# An antibody Fv against glutathione S-transferase omega-1

The starting design is an antibody Fv that sits across helices and loops of its target, the N-terminal domain of human glutathione S-transferase omega-1.

Target: GSIRIYSMRFCPFAERTRLVLKAKGIRHEVININLKNKPEWFFKKNPFGLVPVLENSQGQLIYESAITCEYLDEAYPGKK

Starting design: VH: QITLKESGPTLVKPTQTLTLTCTVSGFSHTYYLDHWIRQPPGKALEWLGVISWNDVKVYNAAFMSRLTITKDNSKNQVVLTMNNMDPVDTATYYCARQRGRKTATEYWGQGTLVTVSS VL: DIQMTQSPSSLSASVGDRVTITCKASQDIMFLLAWYQQKPGKAPKLLIYDADTRHTGVPDRFSGSGYGTDFTFTISSLQPEDIATYFCQQAATPPRTFGQGTKLEIK

Predicted complex (target, then binder):
Amino acid sequence: GSIRIYSMRFCPFAERTRLVLKAKGIRHEVININLKNKPEWFFKKNPFGLVPVLENSQGQLIYESAITCEYLDEAYPGKK
Amino acid sequence: QITLKESGPTLVKPTQTLTLTCTVSGFSHTYYLDHWIRQPPGKALEWLGVISWNDVKVYNAAFMSRLTITKDNSKNQVVLTMNNMDPVDTATYYCARQRGRKTATEYWGQGTLVTVSS
Amino acid sequence: DIQMTQSPSSLSASVGDRVTITCKASQDIMFLLAWYQQKPGKAPKLLIYDADTRHTGVPDRFSGSGYGTDFTFTISSLQPEDIATYFCQQAATPPRTFGQGTKLEIK
């Protein structure tokens, strides 16, 4: 299944997760969020209103950059 | 007009469990976060944890083993439970509410003094 | 945890003076920084969020700036009612740590 990451350009926390997605070769879609003017719908994806957020193909949402990296290691083993 | 009010003040003996209730009124936004924050006498504020409108919780790792935050939506209450209290936990405890759009706590209760002593 | 270090710890200034307080984060927090005012015996009051945005009802003399790790809070013309302790807080990652505070007094 595909992965969706809610991100922001130049955000170091979101960049960490994006780099892991690239290093593991995981196909994904990037949705950029303006943290200065967050859209209302974003709070349904992360009640804390922060990035990164991963959304897997089952609709599960994972918050916090370190937790998203752990999720990717567990869900996509075999690549560094 | 939103108001937040912590229960108390409370005297607790060492090793006992603290329970504080924050009652919220006058708030009508859908997306909010409720924080618990404490301030030992003469010291800096310490962030304890947060619970979202939809029951997602995050705790400060330093307190995580003995801290629980829950909500009672029927009573508009947020509850802090902290086990195994020690005299160093003596502080003023605040509940505070953040609207989801702001990345800061804009509404604060008046605070409640918790004293831990024999 | 991200440490927030404020400078100075205390200061005295005269009415009408320009007052500057700095806050340094141990890691890049972008603009996710708030400033609070706390008067004795009272809860903190939000002044500035997102580093530079004044909260509703906060007088124009209060301003903030910064991005990344270095942040500045300024009172452009100190008033008698501004006697308080001022705190920064990062909101980028839990725990949402506070600075140790800056106690401001009037000469």
């Amino acid at each position: 299944g595909s992965i969706r990451i809610y991100s922001m350009r130049f955000c170091p926390f979101a960049e960490r997760t994006r780099l892991v997605l690239k290093a593991k070769g995981i196909r994904h879609e990037v949705i950029n969020i303006n943290l200065k003017n967050k859209p209302e719908w974003f709070f349904k994806k992360n009640p804390f209103g922060l990035v990164p957020v991963l959304e897997n193909s089952q609709g599960q949402l994972i918050y916090e950059s370190a937790i998203t990296c752990e999720y990717l290691d567990e869900a996509y083993p075999g690549k560094k | 007009q939103i108001t937040l009010k912590e229960s108390g003040p409370t005297l607790v003996k060492p090793t006992q469990t603290l329970t504080l209730t924050c009652t919220v009124s006058g708030f009508s936004h859908t997306y909010y976060l409720d924080h618990w924050i404490r301030q030992p006498p003469g010291k800096a504020l310490e962030w304890l944890g947060v619970i979202s409108w939809n029951d997602v919780k995050v705790y400060n790792a330093a307190f995580m083993s003995r801290l629980t935050i829950t909500k009672d939506n029927s009573k508009n209450q947020v509850v802090l439970t902290m086990n195994n209290m020690d005299p160093v936990d003596t502080a003023t405890y605040y509940c505070a509410r953040q609207r989801g759009r702001k990345t800061a706590t804009e509404y604060w209760g008046q605070g409640t003094l918790v004293t831990v002593s024999s | 945890d991200i440490q927030m270090t404020q400078s100075p710890s205390s200061l005295s200034a005269s009415v009408g003076d320009r007052v500057t307080i700095t806050c340094k984060a141990s890691q890049d927090i972008m603009f996710l920084l708030a400033w609070y005012q706390q008067k004795p015996g009272k809860a903190p009051k939000l002044l500035i969020y997102d580093a530079d945005t004044r909260h509703t009802g906060v007088p124009d003399r209060f301003s903030g700036s910064g991005y990344g790790t270095d942040f500045t809070f300024t009172i452009s013309s100190l008033q008698p009612e501004d006697i308080a302790t001022y705190f920064c807080q990062q909101a980028a990652t839990p725990p949402r740590t506070f600075g140790q505070g800056t106690k401001l007094e009037i000469k």

Every structure and every shift in binding described here is predicted, not measured. Numbering runs sequentially along each chain and follows no antibody scheme. Binder residues carry VH or VL, and residues with neither label belong to the target.

VH L33, V50, V56 and V58 gather around target F48, while VH S52, N54 and V56 meet P47. VH Y31 and R101 rest on the helix bearing F43. VL D28, M30, A92 and T93 cover the target from C11 to F13, and VL F31, D50 and D52 meet K36.

## The F43 helix and the P12–F13 patch

Trial 1 combines VH R101H with VL D28L, F31V and T93N. The old residues touch, respectively, target F43, P12, the L35–K36 pair and F13. My read on the prediction: probably a loss in affinity. The Fv cannot be placed reliably, so there are no new contacts to explain it. The starting design remains the current lead.

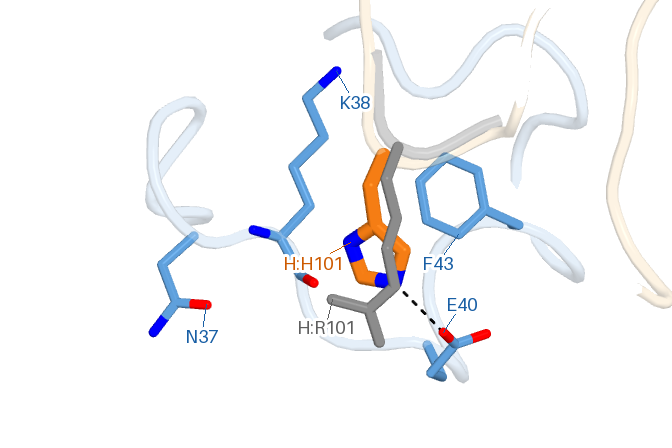
VH R101H near target K38, E40 and F43, with the old side chain gray, the new one orange and target residues blue. The close-ups each come from a single predicted structure, whose polar contacts are dashed; the text follows the consensus of the predictions, so the two can differ.

Trial 2 makes VH N54T and R101K with VL M30A and R96L. VH N54 touches P47, VH R101 touches F43, VL M30 covers C11 and P12, and VL R96 grazes F48 and L50. With these changes, the modelled complex seems about as tightly bound, and the current lead stands. The lysine keeps F43, the other three positions make little contact, and VL Y67 gains a hydrogen bond to the F10 backbone, perhaps in compensation.

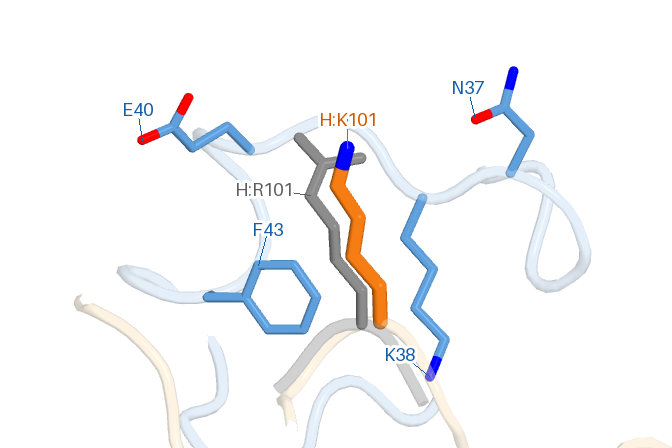
VH R101K near target K38, E40 and F43.

In trial 3, consider VL D28I and A92I, whose old side chains meet P12 and F13 respectively. The pair tends to leave predicted binding alone and is not kept. Both isoleucines touch P12, and VL I92 and I2 lie against F13. However, VL M30 leaves P12 and VH R101 leaves F43, so packing may simply be redistributed.

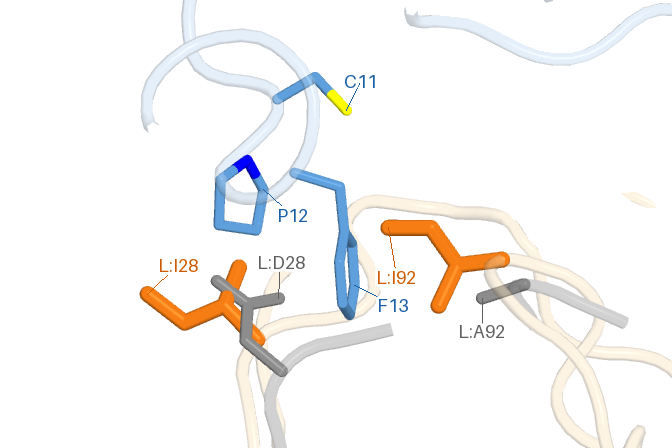
VL A92I and D28I near target C11, P12 and F13.

## The L35–K38 loop and the surfaces around it

Trial 4 pairs VH S52A and T103N. The serine rests on P47, and the threonine only brushes K38 and L50. Here's my read: probably a gain in predicted affinity, and this becomes the current lead.

VH A52 touches both P47 and F48. VH N103 hydrogen-bonds to K38 and the L35 backbone, and the VH G100 backbone also bonds to K38. Meanwhile, K36 loses its hydrogen bond with VL D50 and its salt bridge with VL D52, and VH R101 slips off F43. Alanine plausibly suits the nonpolar patch, while asparagine's amide reaches partners that threonine cannot. Either change could carry the gain.

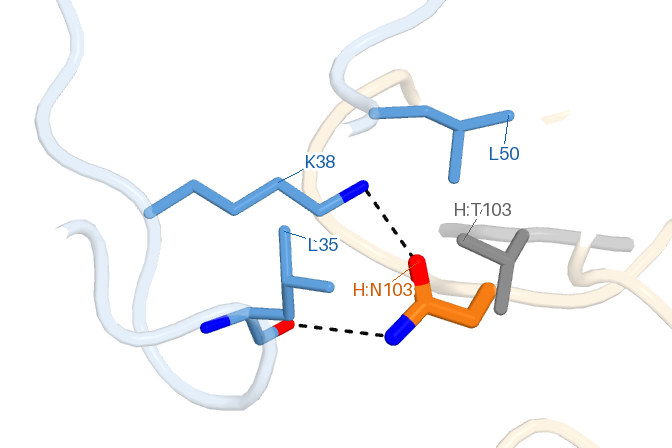
VH T103N near target L35, K38 and L50.

Trial 5 makes VH L33V and VL T93W. The leucine sits on F48, while the threonine touches F13 and hydrogen-bonds to E64. With this pair, the modelled complex seems more loosely bound, so neither is kept. The valine still meets F48, the tryptophan spreads over F13, E64 and S65, and VH R101 gains contacts with N37, K38 and F43. Added bulk may not repay the lost E64 bond, or the shorter valine may fit less snugly.

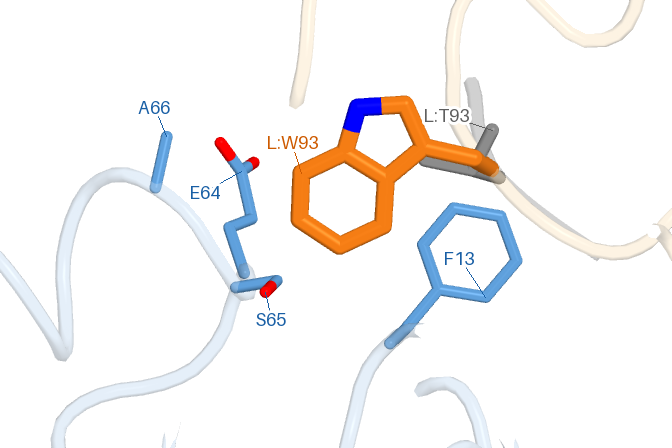
VL T93W near target F13, E64 and S65.

For trial 6, consider VH W53Y and VL F31Y. The tryptophan skims F43 and P47, and the phenylalanine lies against M8, L35 and K36. The pair tends to worsen predicted binding slightly and is dropped. VH Y53 touches P47 and hydrogen-bonds to the F43 backbone, but VL Y31 loses L35. Its hydroxyl may be unwelcome beside that nonpolar side chain.

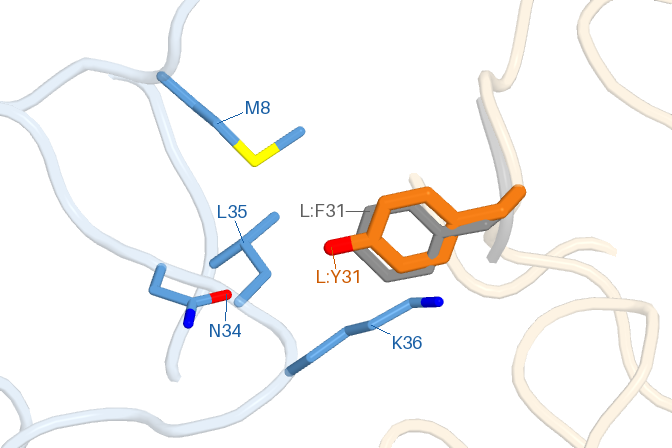
VL F31Y near target M8, L35 and K36.

## The E40–K44 helix and the P47–F48 loop

Trial 7 combines VH Y31F and VL M30A. The tyrosine contacts E40 and F43, and the methionine contacts C11 and P12. I read the prediction as probably no real difference, and the current lead stays. VH F31 keeps its partners and adds K44, VL A30 makes only glancing contact, and VL T93 loses its E64 bond. Small gains and losses may cancel.

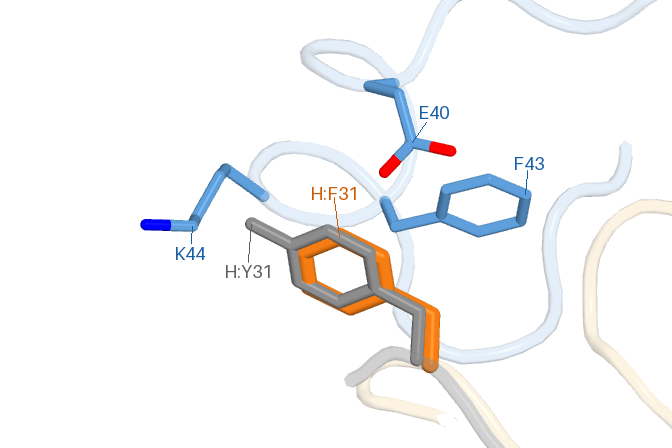
VH Y31F near target E40, F43 and K44.

Trial 8 makes VH V58E and R101F. The valine touches F48, while the arginine now only grazes K38 and F43. With these changes, the modelled complex seems slightly more tightly bound, and both enter the current lead. VH E58 retains F48, and VH F101 lies against K38, E40 and F43. A rigid ring may fit F43 and the carbon stems of the charged residues better than a flexible arginine does, though its effect is not isolated.

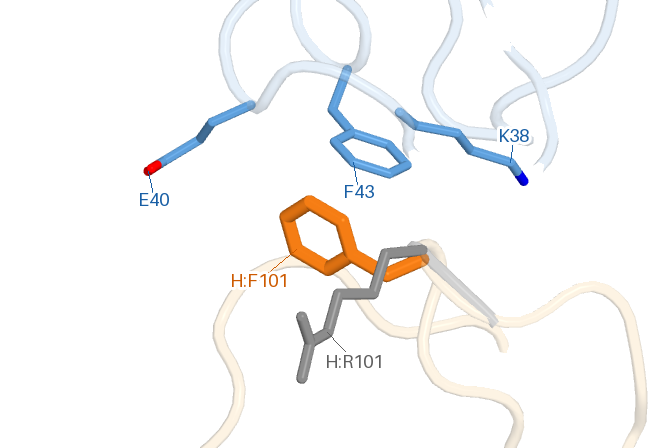
VH R101F near target K38, E40 and F43.

In trial 9, consider VH V50D, E58W and N103V with VL I29M. The first two positions touch F48, VH N103 bonds to L35 and K38, and VL I29 brushes F13. This set is predicted to worsen binding greatly and is discarded.

VH W58 reaches F48, E64 and I67, and VL M29 remains marginal. VH V103 cannot make the amide's hydrogen bonds, and the VH G100 bond disappears too. VH D50 puts a carboxylate against F48, where shedding water is probably costly. The lost bonds and the new charge are both plausible causes.

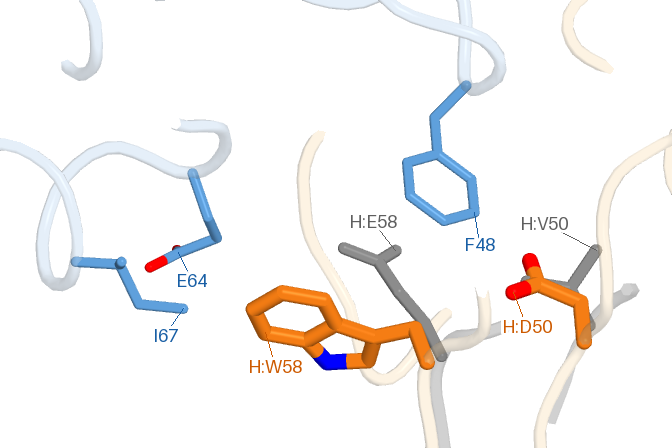
VH E58W and V50D near target F48, E64 and I67.

Trial 10 pairs VH W53F and E106Q. The tryptophan rests on P47, and the glutamate has no stable target partner. Here's my read: probably no real difference in computed affinity, so neither is kept. VH F53 touches F43 and P47, while VH Q106 still lacks a partner. A smaller aromatic ring appears sufficient here.

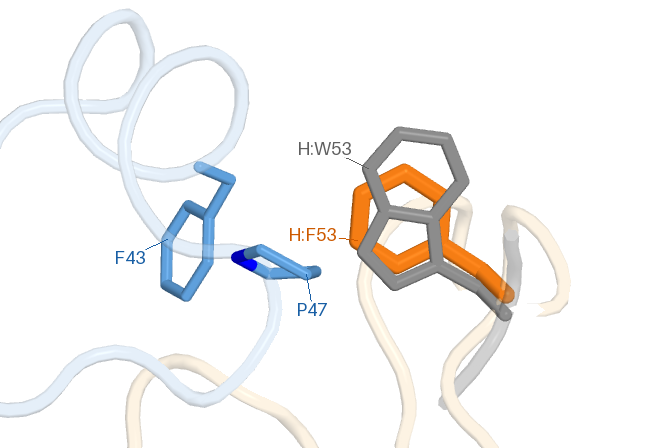
VH W53F near target F43 and P47.

Trial 11 makes VH V50F and F101V. The old valine meets F48, and the old phenylalanine spans K38, E40 and F43. With this exchange, the modelled complex seems more loosely bound, and the current lead holds. VH V101 keeps only F43. VH F50 still meets F48, but VH W53 loses P47. Reduced coverage of the helix, crowding near F48, or both could be responsible.

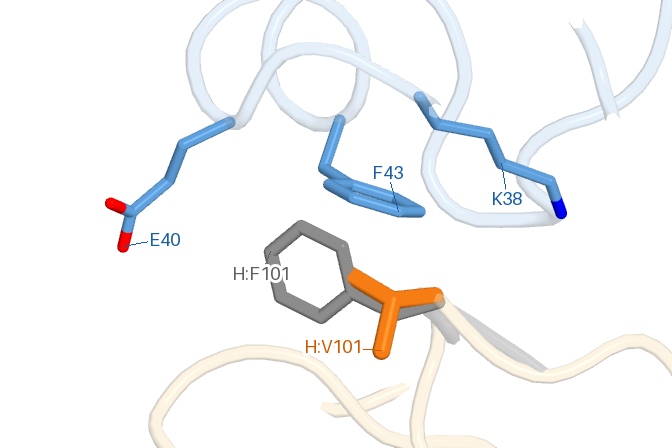
VH F101V near target K38, E40 and F43.

## The P47 edge and the VL loops

For trial 12, consider VH V56A and T105I with VL M30A and T93V. VH V56 touches P47, F48 and Y63, while VH T105 has no lasting target contact. VL M30 covers M8, C11 and P12, and VL T93 meets F13 and bonds to E64. The set tends to improve predicted binding and becomes the current lead.

VH A56 keeps P47 and F48, VL A30 skims M8 and F10, and neither VH I105 nor VL V93 holds a contact. VL L32 replaces VL I2 on F13, and VL Y67 bonds to the F10 backbone. Smaller side chains may let VL settle differently, but the contacts explain little, and VL M30A brings no net gain in trials 2 and 7.

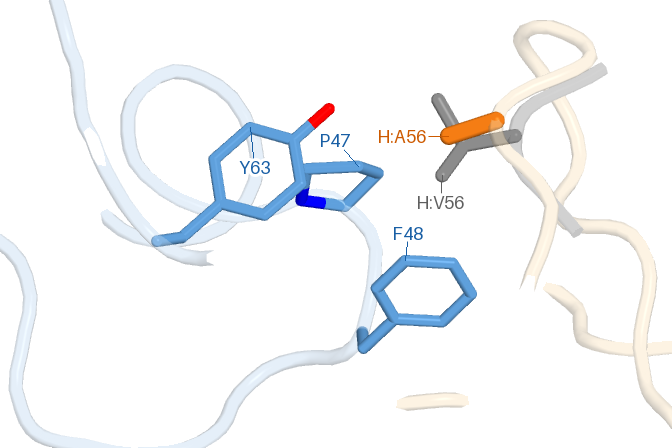
VH V56A near target P47, F48 and Y63.

Trial 13 combines VH W53F with VL V93T, P94L and R96L. VH W53 touches F43 and P47, VL V93 and P94 have no consistent target partners, and VL R96 grazes F48 and L50. My read on the prediction is probably no real difference, leaving the current lead in place. VH F53 keeps the same partners, while VL T93 and L96 hold none. VL L94 gains L50, perhaps offsetting the loss of the VL Y67 bond and of VL F31's contact with L35.

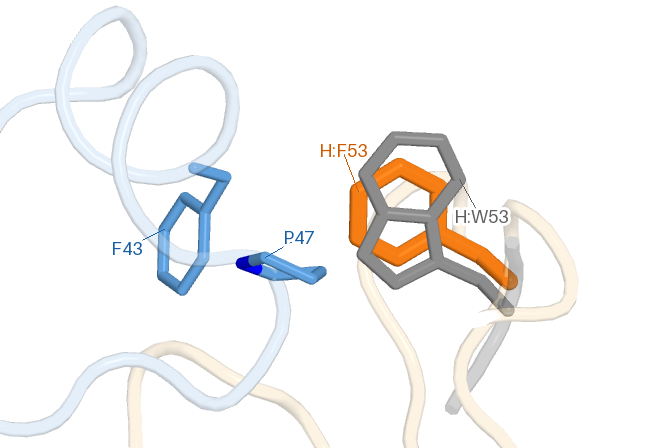
VH W53F near target F43 and P47.

Trial 14 again makes VH W53F and VL R96L, from the same contacts, now with VL H55Y and A92L. The histidine has no regular target partner, and the alanine touches F13. With these changes, the modelled complex seems more loosely bound, and they are dropped.

VH F53 and VL L92 keep their partners, and VL Y55 and L96 have none. VL P94 gains L50. The losses of trial 13 recur, and VL L32 also leaves F13. The bulkier VL L92 may displace it, although isoleucine at that position is tolerated in the earlier setting of trial 3.

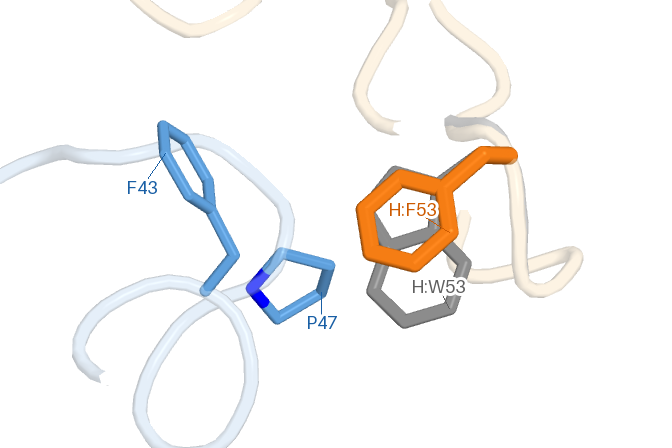
VH W53F beside target F43 and P47.

## The whole interface

The best design comes from trial 12 and carries VH S52A, V56A, V58E, R101F, T103N and T105I with VL M30A and T93V. It is predicted to bind far better than the start, with moderate confidence in the modelled interface.

Final design: VH: QITLKESGPTLVKPTQTLTLTCTVSGFSHTYYLDHWIRQPPGKALEWLGVIAWNDAKEYNAAFMSRLTITKDNSKNQVVLTMNNMDPVDTATYYCARQRGFKNAIEYWGQGTLVTVSS VL: DIQMTQSPSSLSASVGDRVTITCKASQDIAFLLAWYQQKPGKAPKLLIYDADTRHTGVPDRFSGSGYGTDFTFTISSLQPEDIATYFCQQAAVPPRTFGQGTKLEIK

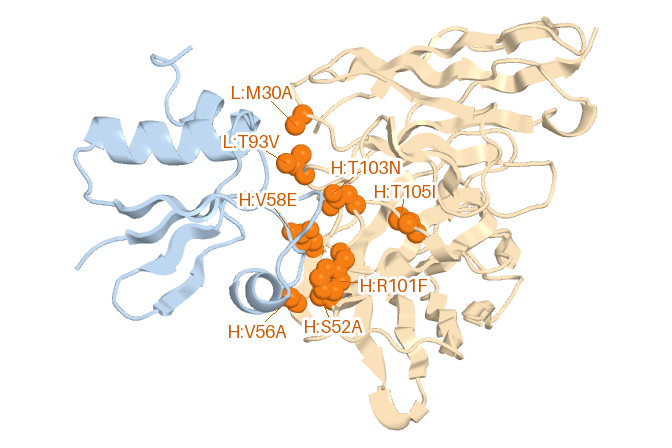
The final complex, with the target pale blue, the binder pale orange and side chains that differ from the start as orange spheres.

Because the changes come in groups, the preference at any one position is an inference. The predictions favor compact nonpolar side chains around target P47 and F48, as in VH L33, V50, A52 and A56. They favor aromatic rings at VH 31, 53 and 101 against F43, and an amide at VH 103 to bond with K38 and the L35 backbone. On the other side, they favor VL F31 against M8, L35 and K36, VL L32 and A92 against F13, and VL Y67 bonding to the F10 backbone.

The combinations predicted to weaken binding suggest what to avoid: charge or a large ring at VH 50, valine at VH 33, 101 or 103, replacement of VL F31, leucine at VL 92 and tryptophan at VL 93.